# Designing a minibinder for a YCII-related domain

The target is a YCII-related domain-containing protein from Gammaproteobacteria.

Target sequence: MKQYAVVAYDYTDAEAIDRRIAHREAHLEGLRQLARQGHFLSGGAILNEEGKMIGSNAHFLFADRQALDAWLATEPYMTGRVWEDVNIREVRLFDPHG

Starting minibinder: SEEFRKIVASARPILEEAARGGRPSRTLIRIVINVIKAFLQRNFGGGGPISPRQRREKEILEKILPELQRILAAAEEAAAR

Co-folded model of the target and the binder:
């Protein structure tokens, strides 16, 4: 199993926030399912200085990049044009508890 | 197959946004291209006999793939400007 960091920034057009709102529940449910399967490690919104959501960052556990890509291809923020700029890197996360 | 249906569903928003003159995510385009290539290699790379359903699925994806590649090239060119 490999660890991946996904850092995403949203589209900035006037309708982008409406798309994030429209897809939010499906997005969160998908992450809950991944968490139950051990595939979602951590994540949350990236905020601007005013505390508004402008993106997302998350850490995942998948067998390889193809497995991550197969999931991302169905991800509601990807397919719903919420995330515009997405950077994906394999990482080695520090575990402070062991 | 279910995997085929998911792939087509993933490609649809890219194709629709490009047809509207919009800018699909370059990351999503790259991901879907890679998913299609992996599917074609896994299911058809061995060259064995395939069912009529499998042949139809293969033909559809082989038509979609170059369209996605053209959309990606245009999006990468636009981003470089």
């Amino acid at each position: 199993m490999k660890q991946y960091a996904v850092v995403a920034y949203d589209y900035t057009d006037a309708e982008a926030i409406d798309r994030r709102i429209a897809h939010r529940e499906a997005h969160l449910e998908g992450l809950r399912q991944l968490a139950r399967q051990g595939h979602f490690l951590s994540g949350g919104a990236i905020l601007n200085e005013e505390g508004k959501m402008i993106g997302s960052n998350a850490h995942f556990l998948f067998a390889d990049r193809q497995a991550l890509d197969a999931w991302l291809a169905t991800e509601p923020y990807m397919t719903g044009r919420v995330w515009e700029d997405v950077n994906i890197r394999e990482v080695r996360l520090f575990d402070p508890h062991g | 197959s279910e995997e085929f249906r998911k792939i087509v569903a993933s490609a649809r928003p890219i194709l629709e946004e490009a047809a509207r003159g919009g800018r699909p995510s370059r990351t999503l385009i790259r991901i879907v291209i890679n998913v299609i290539k992996a599917f074609l290699q896994r299911n058809f790379g061995g060259g064995g006999p395939i069912s009529p359903r499998q042949r139809r699925e293969k033909e559809i994806l082989e038509k979609i793939l170059p369209e996605l590649q053209r959309i990606l090239a245009a999006a990468e060119e636009a981003a470089a400007r």

Every structure and binding outcome described here is computed, not measured.

## The first helix and the start of the second

Problem: Binder Ser10 rests against target Ala73 and hydrogen-bonds to its backbone. What does S10K do?

Solution: It is predicted to weaken binding greatly, so the starting sequence remains the working design. No reliable binding pose emerges, perhaps because lysine is too long for this close approach.

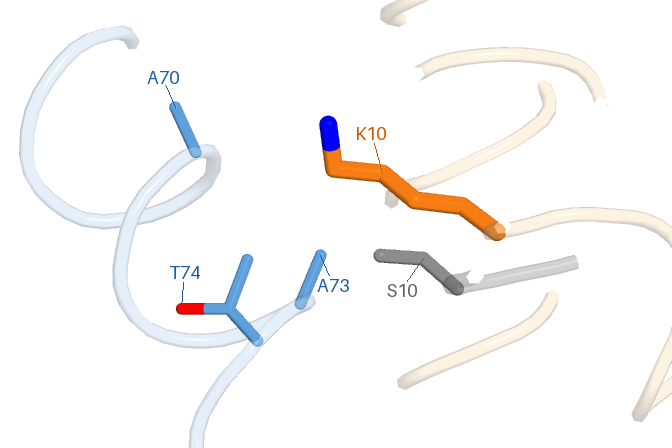
S10K near target Ala70, Ala73 and Thr74, with the old side chain gray, the new one orange and target residues blue. Only one of the repeated predictions is pictured each time, with dashes for its possible hydrogen bonds; the description keeps to bonds found in a majority of the models.

Problem: In the binder's second helix, Thr27 touches target Met78 and Val86, hydrogen-bonding to the latter's backbone. How does T27S fare?

Solution: It is computed to be favorable and joins the working design. Serine keeps both interactions with Val86 but leaves Met78, and binder Arg23 loses its backbone hydrogen bond to target Tyr11. The hydroxyl seems to matter more than the methyl group.

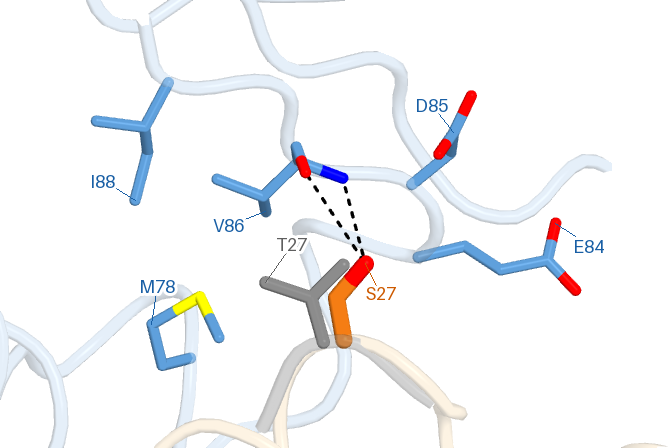
T27S with target Met78, Glu84, Asp85 and Val86.

## Where both helices meet the target

Problem: Binder Glu17 forms a salt bridge with target Arg81, while Leu28 and Val35 touch target Met78 and Asp69, respectively. What follows from E17K/L28F/V35L?

Solution: The calculation strongly disfavors it. Phe28 adds target Ala73 and Leu35 adds Ala70, but Lys17 puts positive charge beside Arg81, and binder Ser10 and Ser25 lose hydrogen bonds. Repulsion is plausible, though the mutations are not separated here.

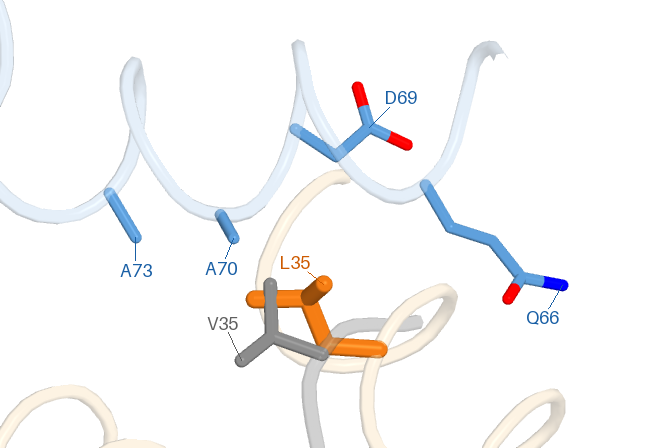
V35L with target Gln66, Asp69, Ala70 and Ala73.

Problem: Binder Glu17 pairs with target Arg81, Ile31 sits against target Asp69, Leu72 and Ala73, and Ala38 meets target Gln66. What about E17L/I31L/A38I?

Solution: This variant is expected to be a much weaker binder and cannot be placed reliably. Leucine cannot form the salt bridge, but either other mutation could also contribute.

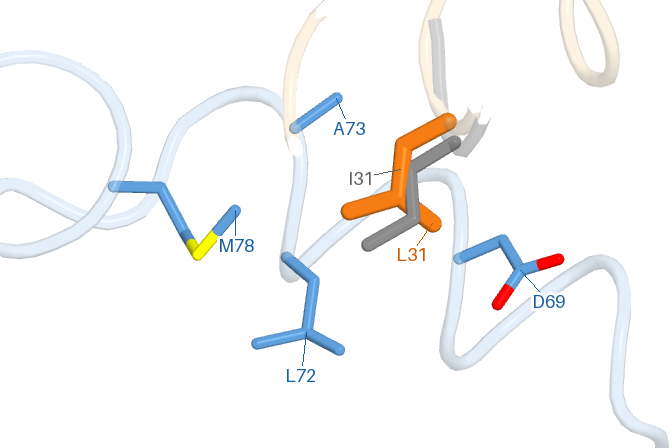
I31L with target Asp69, Leu72, Ala73 and Met78.

## Along the second helix

Problem: Binder Val32 only grazes target Ala73. What is the effect of V32W?

Solution: It is expected to hurt considerably. Tryptophan leans on Ala73, and binder Ser27 and Ile31 gain contacts, but Ser10 leaves Ala73 and Ser25 loses its hydrogen bond to target Tyr11. The bulky ring may unseat the binder.

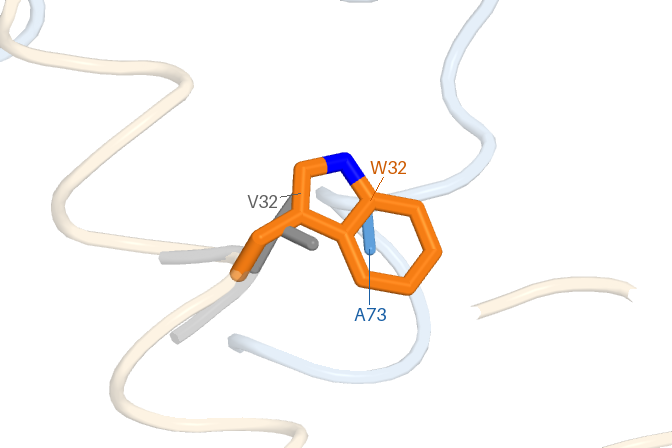
V32W beside target Ala73.

Problem: Binder Ser27 hydrogen-bonds to the backbone of target Val86. How does S27Y compare?

Solution: It is computed to be unfavorable. Tyrosine touches target Asp85 and Val86, but bonds to Asp85 instead. Its hydroxyl probably reaches too far to keep serine's backbone partner.

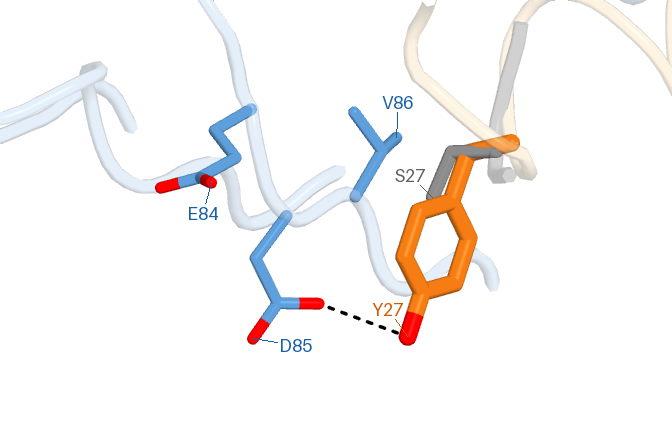
S27Y with target Glu84, Asp85 and Val86.

Problem: Binder Ile31 lies against Asp69, Leu72 and Ala73 on a target helix. What does I31M change?

Solution: It is predicted to weaken binding. Methionine keeps Leu72 but trades Asp69 and Ala73 for target Met78 and Val86. A flexible chain may fit this helix less snugly than branched isoleucine.

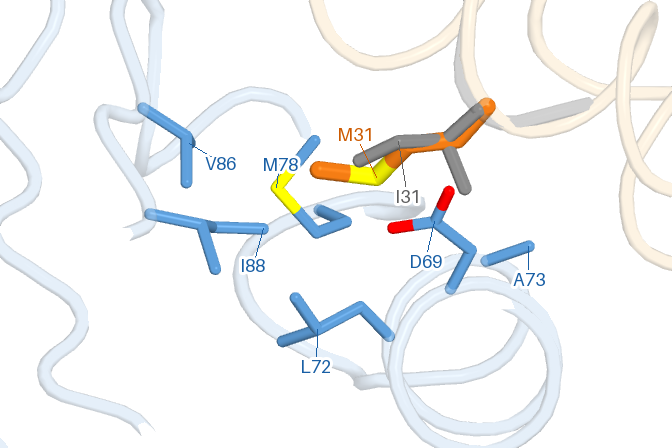
I31M with target Asp69, Leu72, Ala73, Met78 and Val86.

Problem: Binder Ser27 contacts target Val86, Leu28 contacts target Met78, and Ile31 contacts target Asp69, Leu72 and Ala73. What happens with S27W/L28W/I31F?

Solution: The variant is strongly disfavored by the calculation. The binder shifts, and although its Trp27 and Arg23 gain contacts, the hydrogen bonds to the target backbone at Val86 and Ala73 disappear. Together, the rings probably crowd the interface.

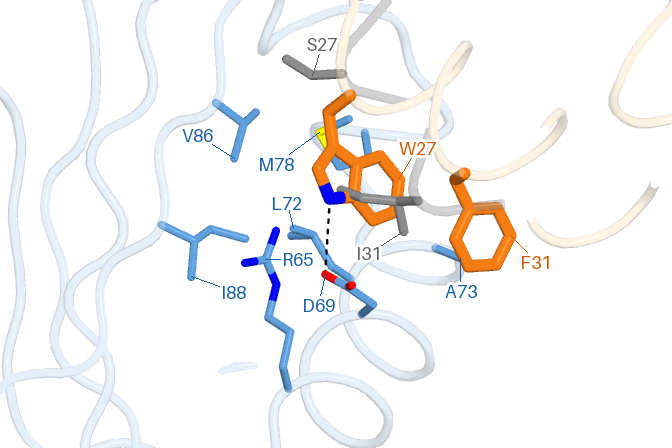
S27W/I31F with target Asp69, Leu72, Ala73, Met78 and Val86.

Problem: Binder Val32 makes only glancing contact with target Ala73. How does V32A fare?

Solution: It is predicted to weaken binding sharply. Alanine has no lasting target contact, and binder Ser10 loses its hydrogen bond. Since tryptophan also breaks that bond, valine's size may help position the binder's helices.

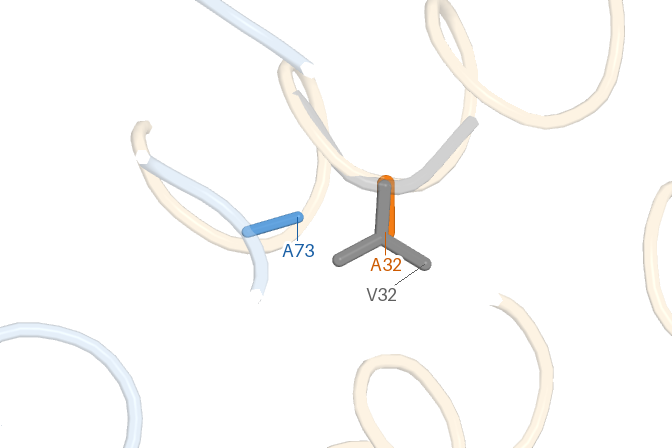
V32A beside target Ala73.

Problem: Binder Ile31 covers target Asp69, Leu72 and Ala73. What does I31Y do?

Solution: It is computed to be highly unfavorable, with no dependable pose. Tyrosine is probably too bulky for this site.

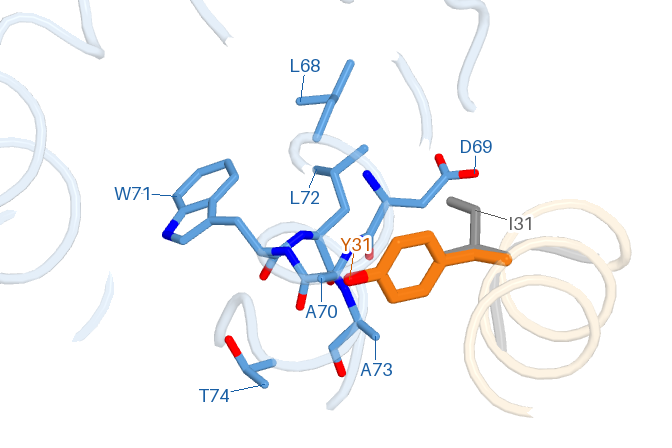
I31Y laid onto the working design's pose, near target Asp69, Leu72 and Ala73.

Problem: Binder Arg23, in a loop, brushes target Tyr11 and Arg81, Ile31 rests around target Leu72, and Arg42 skims target Gln66. What about R23K/I31S/R42Q?

Solution: A far weaker binder is expected, and its placement is uncertain. Losing isoleucine's hydrophobic surface is a likely cause, although the arginine replacements may contribute.

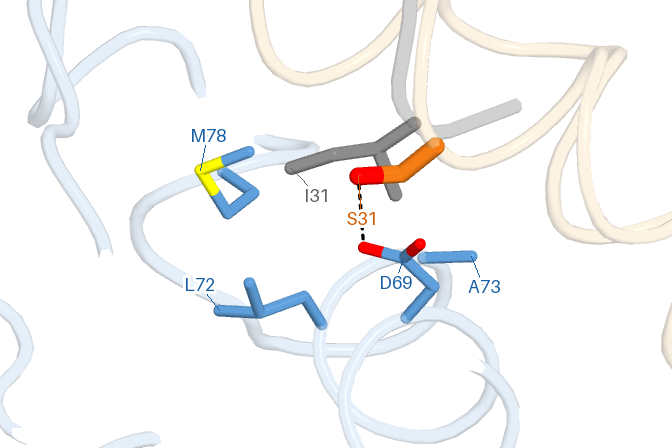
I31S with target Asp69, Leu72, Ala73 and Met78.

## Around target Ala73, Thr74 and Met78

Problem: Binder Leu28 touches target Met78. What does L28F do alone?

Solution: It is predicted to strengthen binding greatly and enters the working design. The ring spans target Ala73, Met78 and Thr79, probably burying more nonpolar surface. The E17K/L28F/V35L result therefore likely reflects the other mutations or the combination.

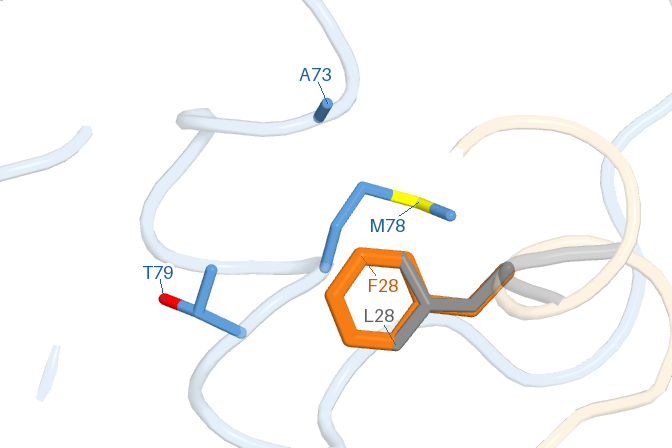
L28F with target Ala73, Met78 and Thr79.

Problem: Lys6, in the binder's first helix, lies against target Thr74. How does K6Q compare?

Solution: It is computed to be about neutral, and lysine stays. Glutamine keeps the contact, suggesting that positive charge is unnecessary here.

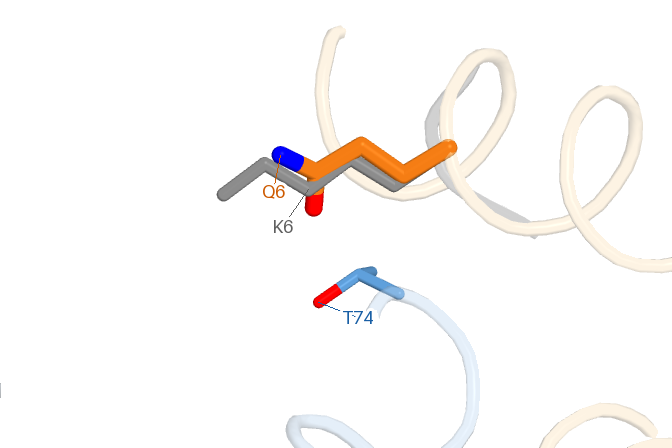
K6Q beside target Thr74.

Problem: Binder Ile31 still meets target Asp69, Leu72 and Ala73. What follows from I31A?

Solution: It is expected to hurt badly. Alanine no longer reaches Ala73, and binder Lys6 leaves target Thr74. Neighboring binder residues gain contacts, but apparently cannot replace isoleucine's packing.

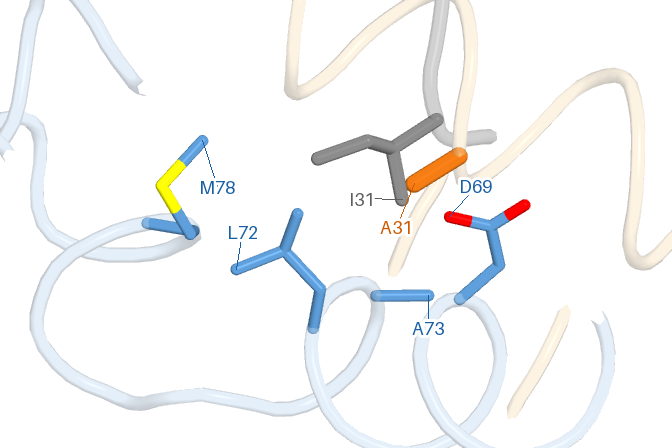
I31A with target Asp69, Leu72, Ala73 and Met78.

Problem: Binder Phe28 covers target Ala73, Met78 and Thr79. How does F28M fare?

Solution: The calculation disfavors it. Methionine touches the same residues, so the contacts do not explain the difference.

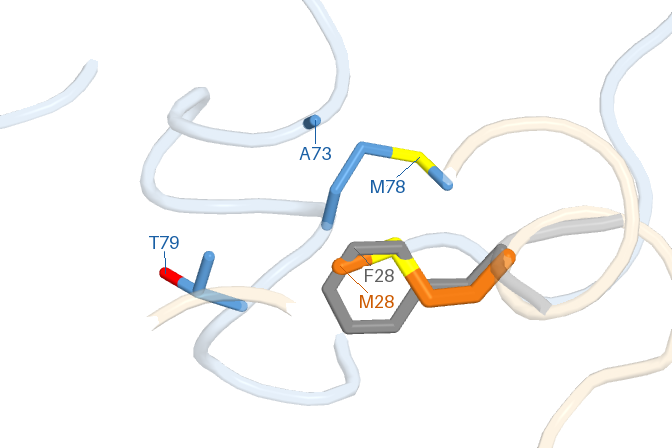
F28M with target Ala73, Met78 and Thr79.

## The third helix, the central patch and the rim

Problem: Arg53, Lys58 and Glu77, in the binder's third helix, make no sustained target contact. What does R53E/K58R/E77A do?

Solution: Predicted binding is essentially unchanged, and the variant is set aside. The replacements also stay off the target, which probably explains this.

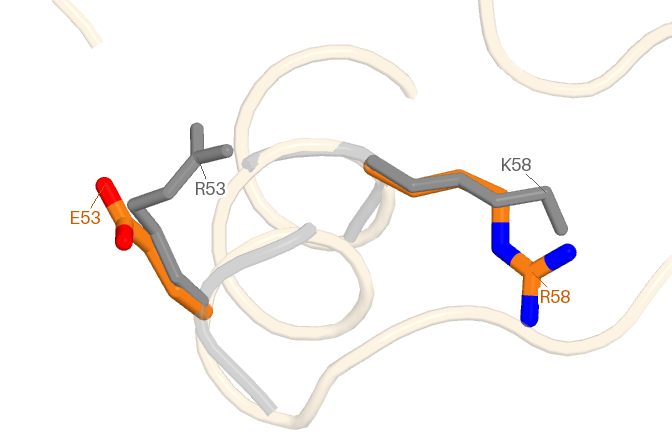
R53E/K58R, with no target residue near enough to draw.

Problem: Binder Phe28 lies across target Ala73, Met78 and Thr79. What happens with F28V?

Solution: It is computed to be very unfavorable. Valine keeps only Met78, and binder Ser10 and Asn34 lose hydrogen bonds to target Ala73 and Asp69, respectively. It seems too short to span the patch.

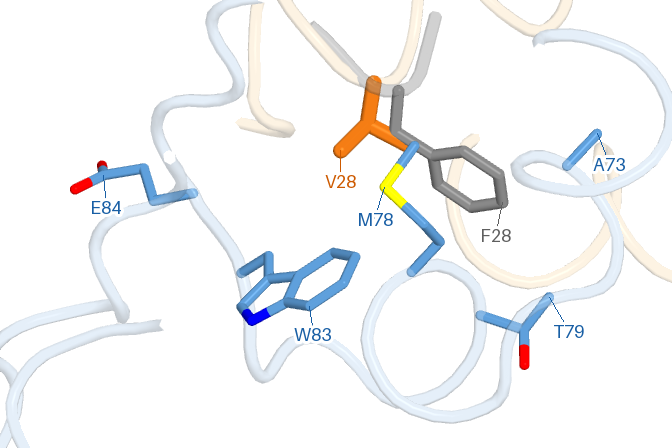
F28V with target Ala73, Met78 and Thr79.

Problem: Binder Pro13 scarcely reaches target Thr79, Ala38 touches target Gln66, and Arg53 lies off the interface. What is the effect of P13I/A38T/R53E?

Solution: The variant is expected to be a stronger binder and becomes the working design. Ile13 settles against Thr79, Thr38 keeps Gln66, and Glu53 remains uninvolved. Binder Ser10 loses its packing on target Ala73 but keeps the hydrogen bond. Replacing proline could improve both helix stability and packing, but no mutation can be credited individually.

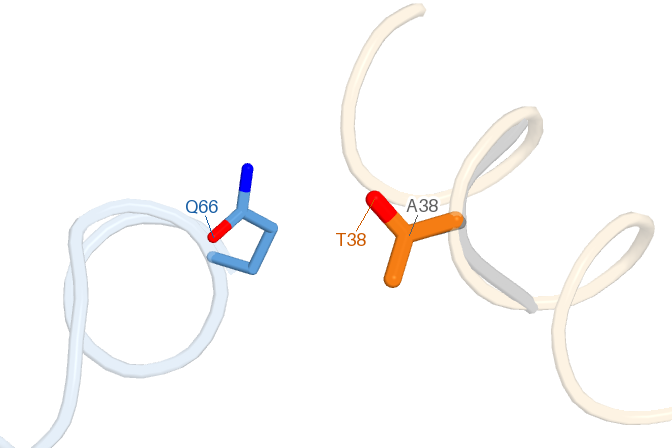
A38T beside target Gln66.

## What this target wants from a binder

The best design carries P13I/T27S/L28F/A38T/R53E. It has a confidently modelled interface and is expected to bind much more strongly than the starting design.

Final sequence: SEEFRKIVASARIILEEAARGGRPSRSFIRIVINVIKTFLQRNFGGGGPISPEQRREKEILEKILPELQRILAAAEEAAAR

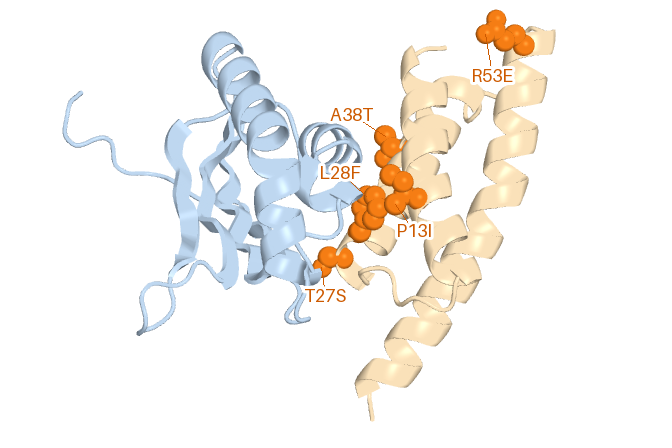
The final complex, with the target pale blue, the binder pale orange and the mutated side chains as orange spheres.

The predictions favor a closely fitted hydrophobic center on the binder's second helix. At position 28, phenylalanine covers target Ala73, Met78 and Thr79 and outperforms leucine, methionine and valine. At 31, isoleucine suits target Asp69, Leu72 and Ala73 better than methionine, tyrosine or alanine. At 32, medium-sized valine is preferred despite little direct contact.

Around this center, the favored design uses small hydroxyl-bearing residues: binder Ser10, Ser25 and Ser27 hydrogen-bond to the target backbone at Ala73, Glu84 and Val86, respectively. It also keeps acidic Glu17 opposite target Arg81 and places Ile13 and Thr38 against target Thr79 and Gln66, though these three positions are never varied alone.

The predictions argue against long side chains at binder positions 10 and 27, large rings or alanine at 31 and 32, and probably positive charge facing target Arg81. Extra contacts appear to offer little when hydrogen bonds to the target backbone are lost in exchange.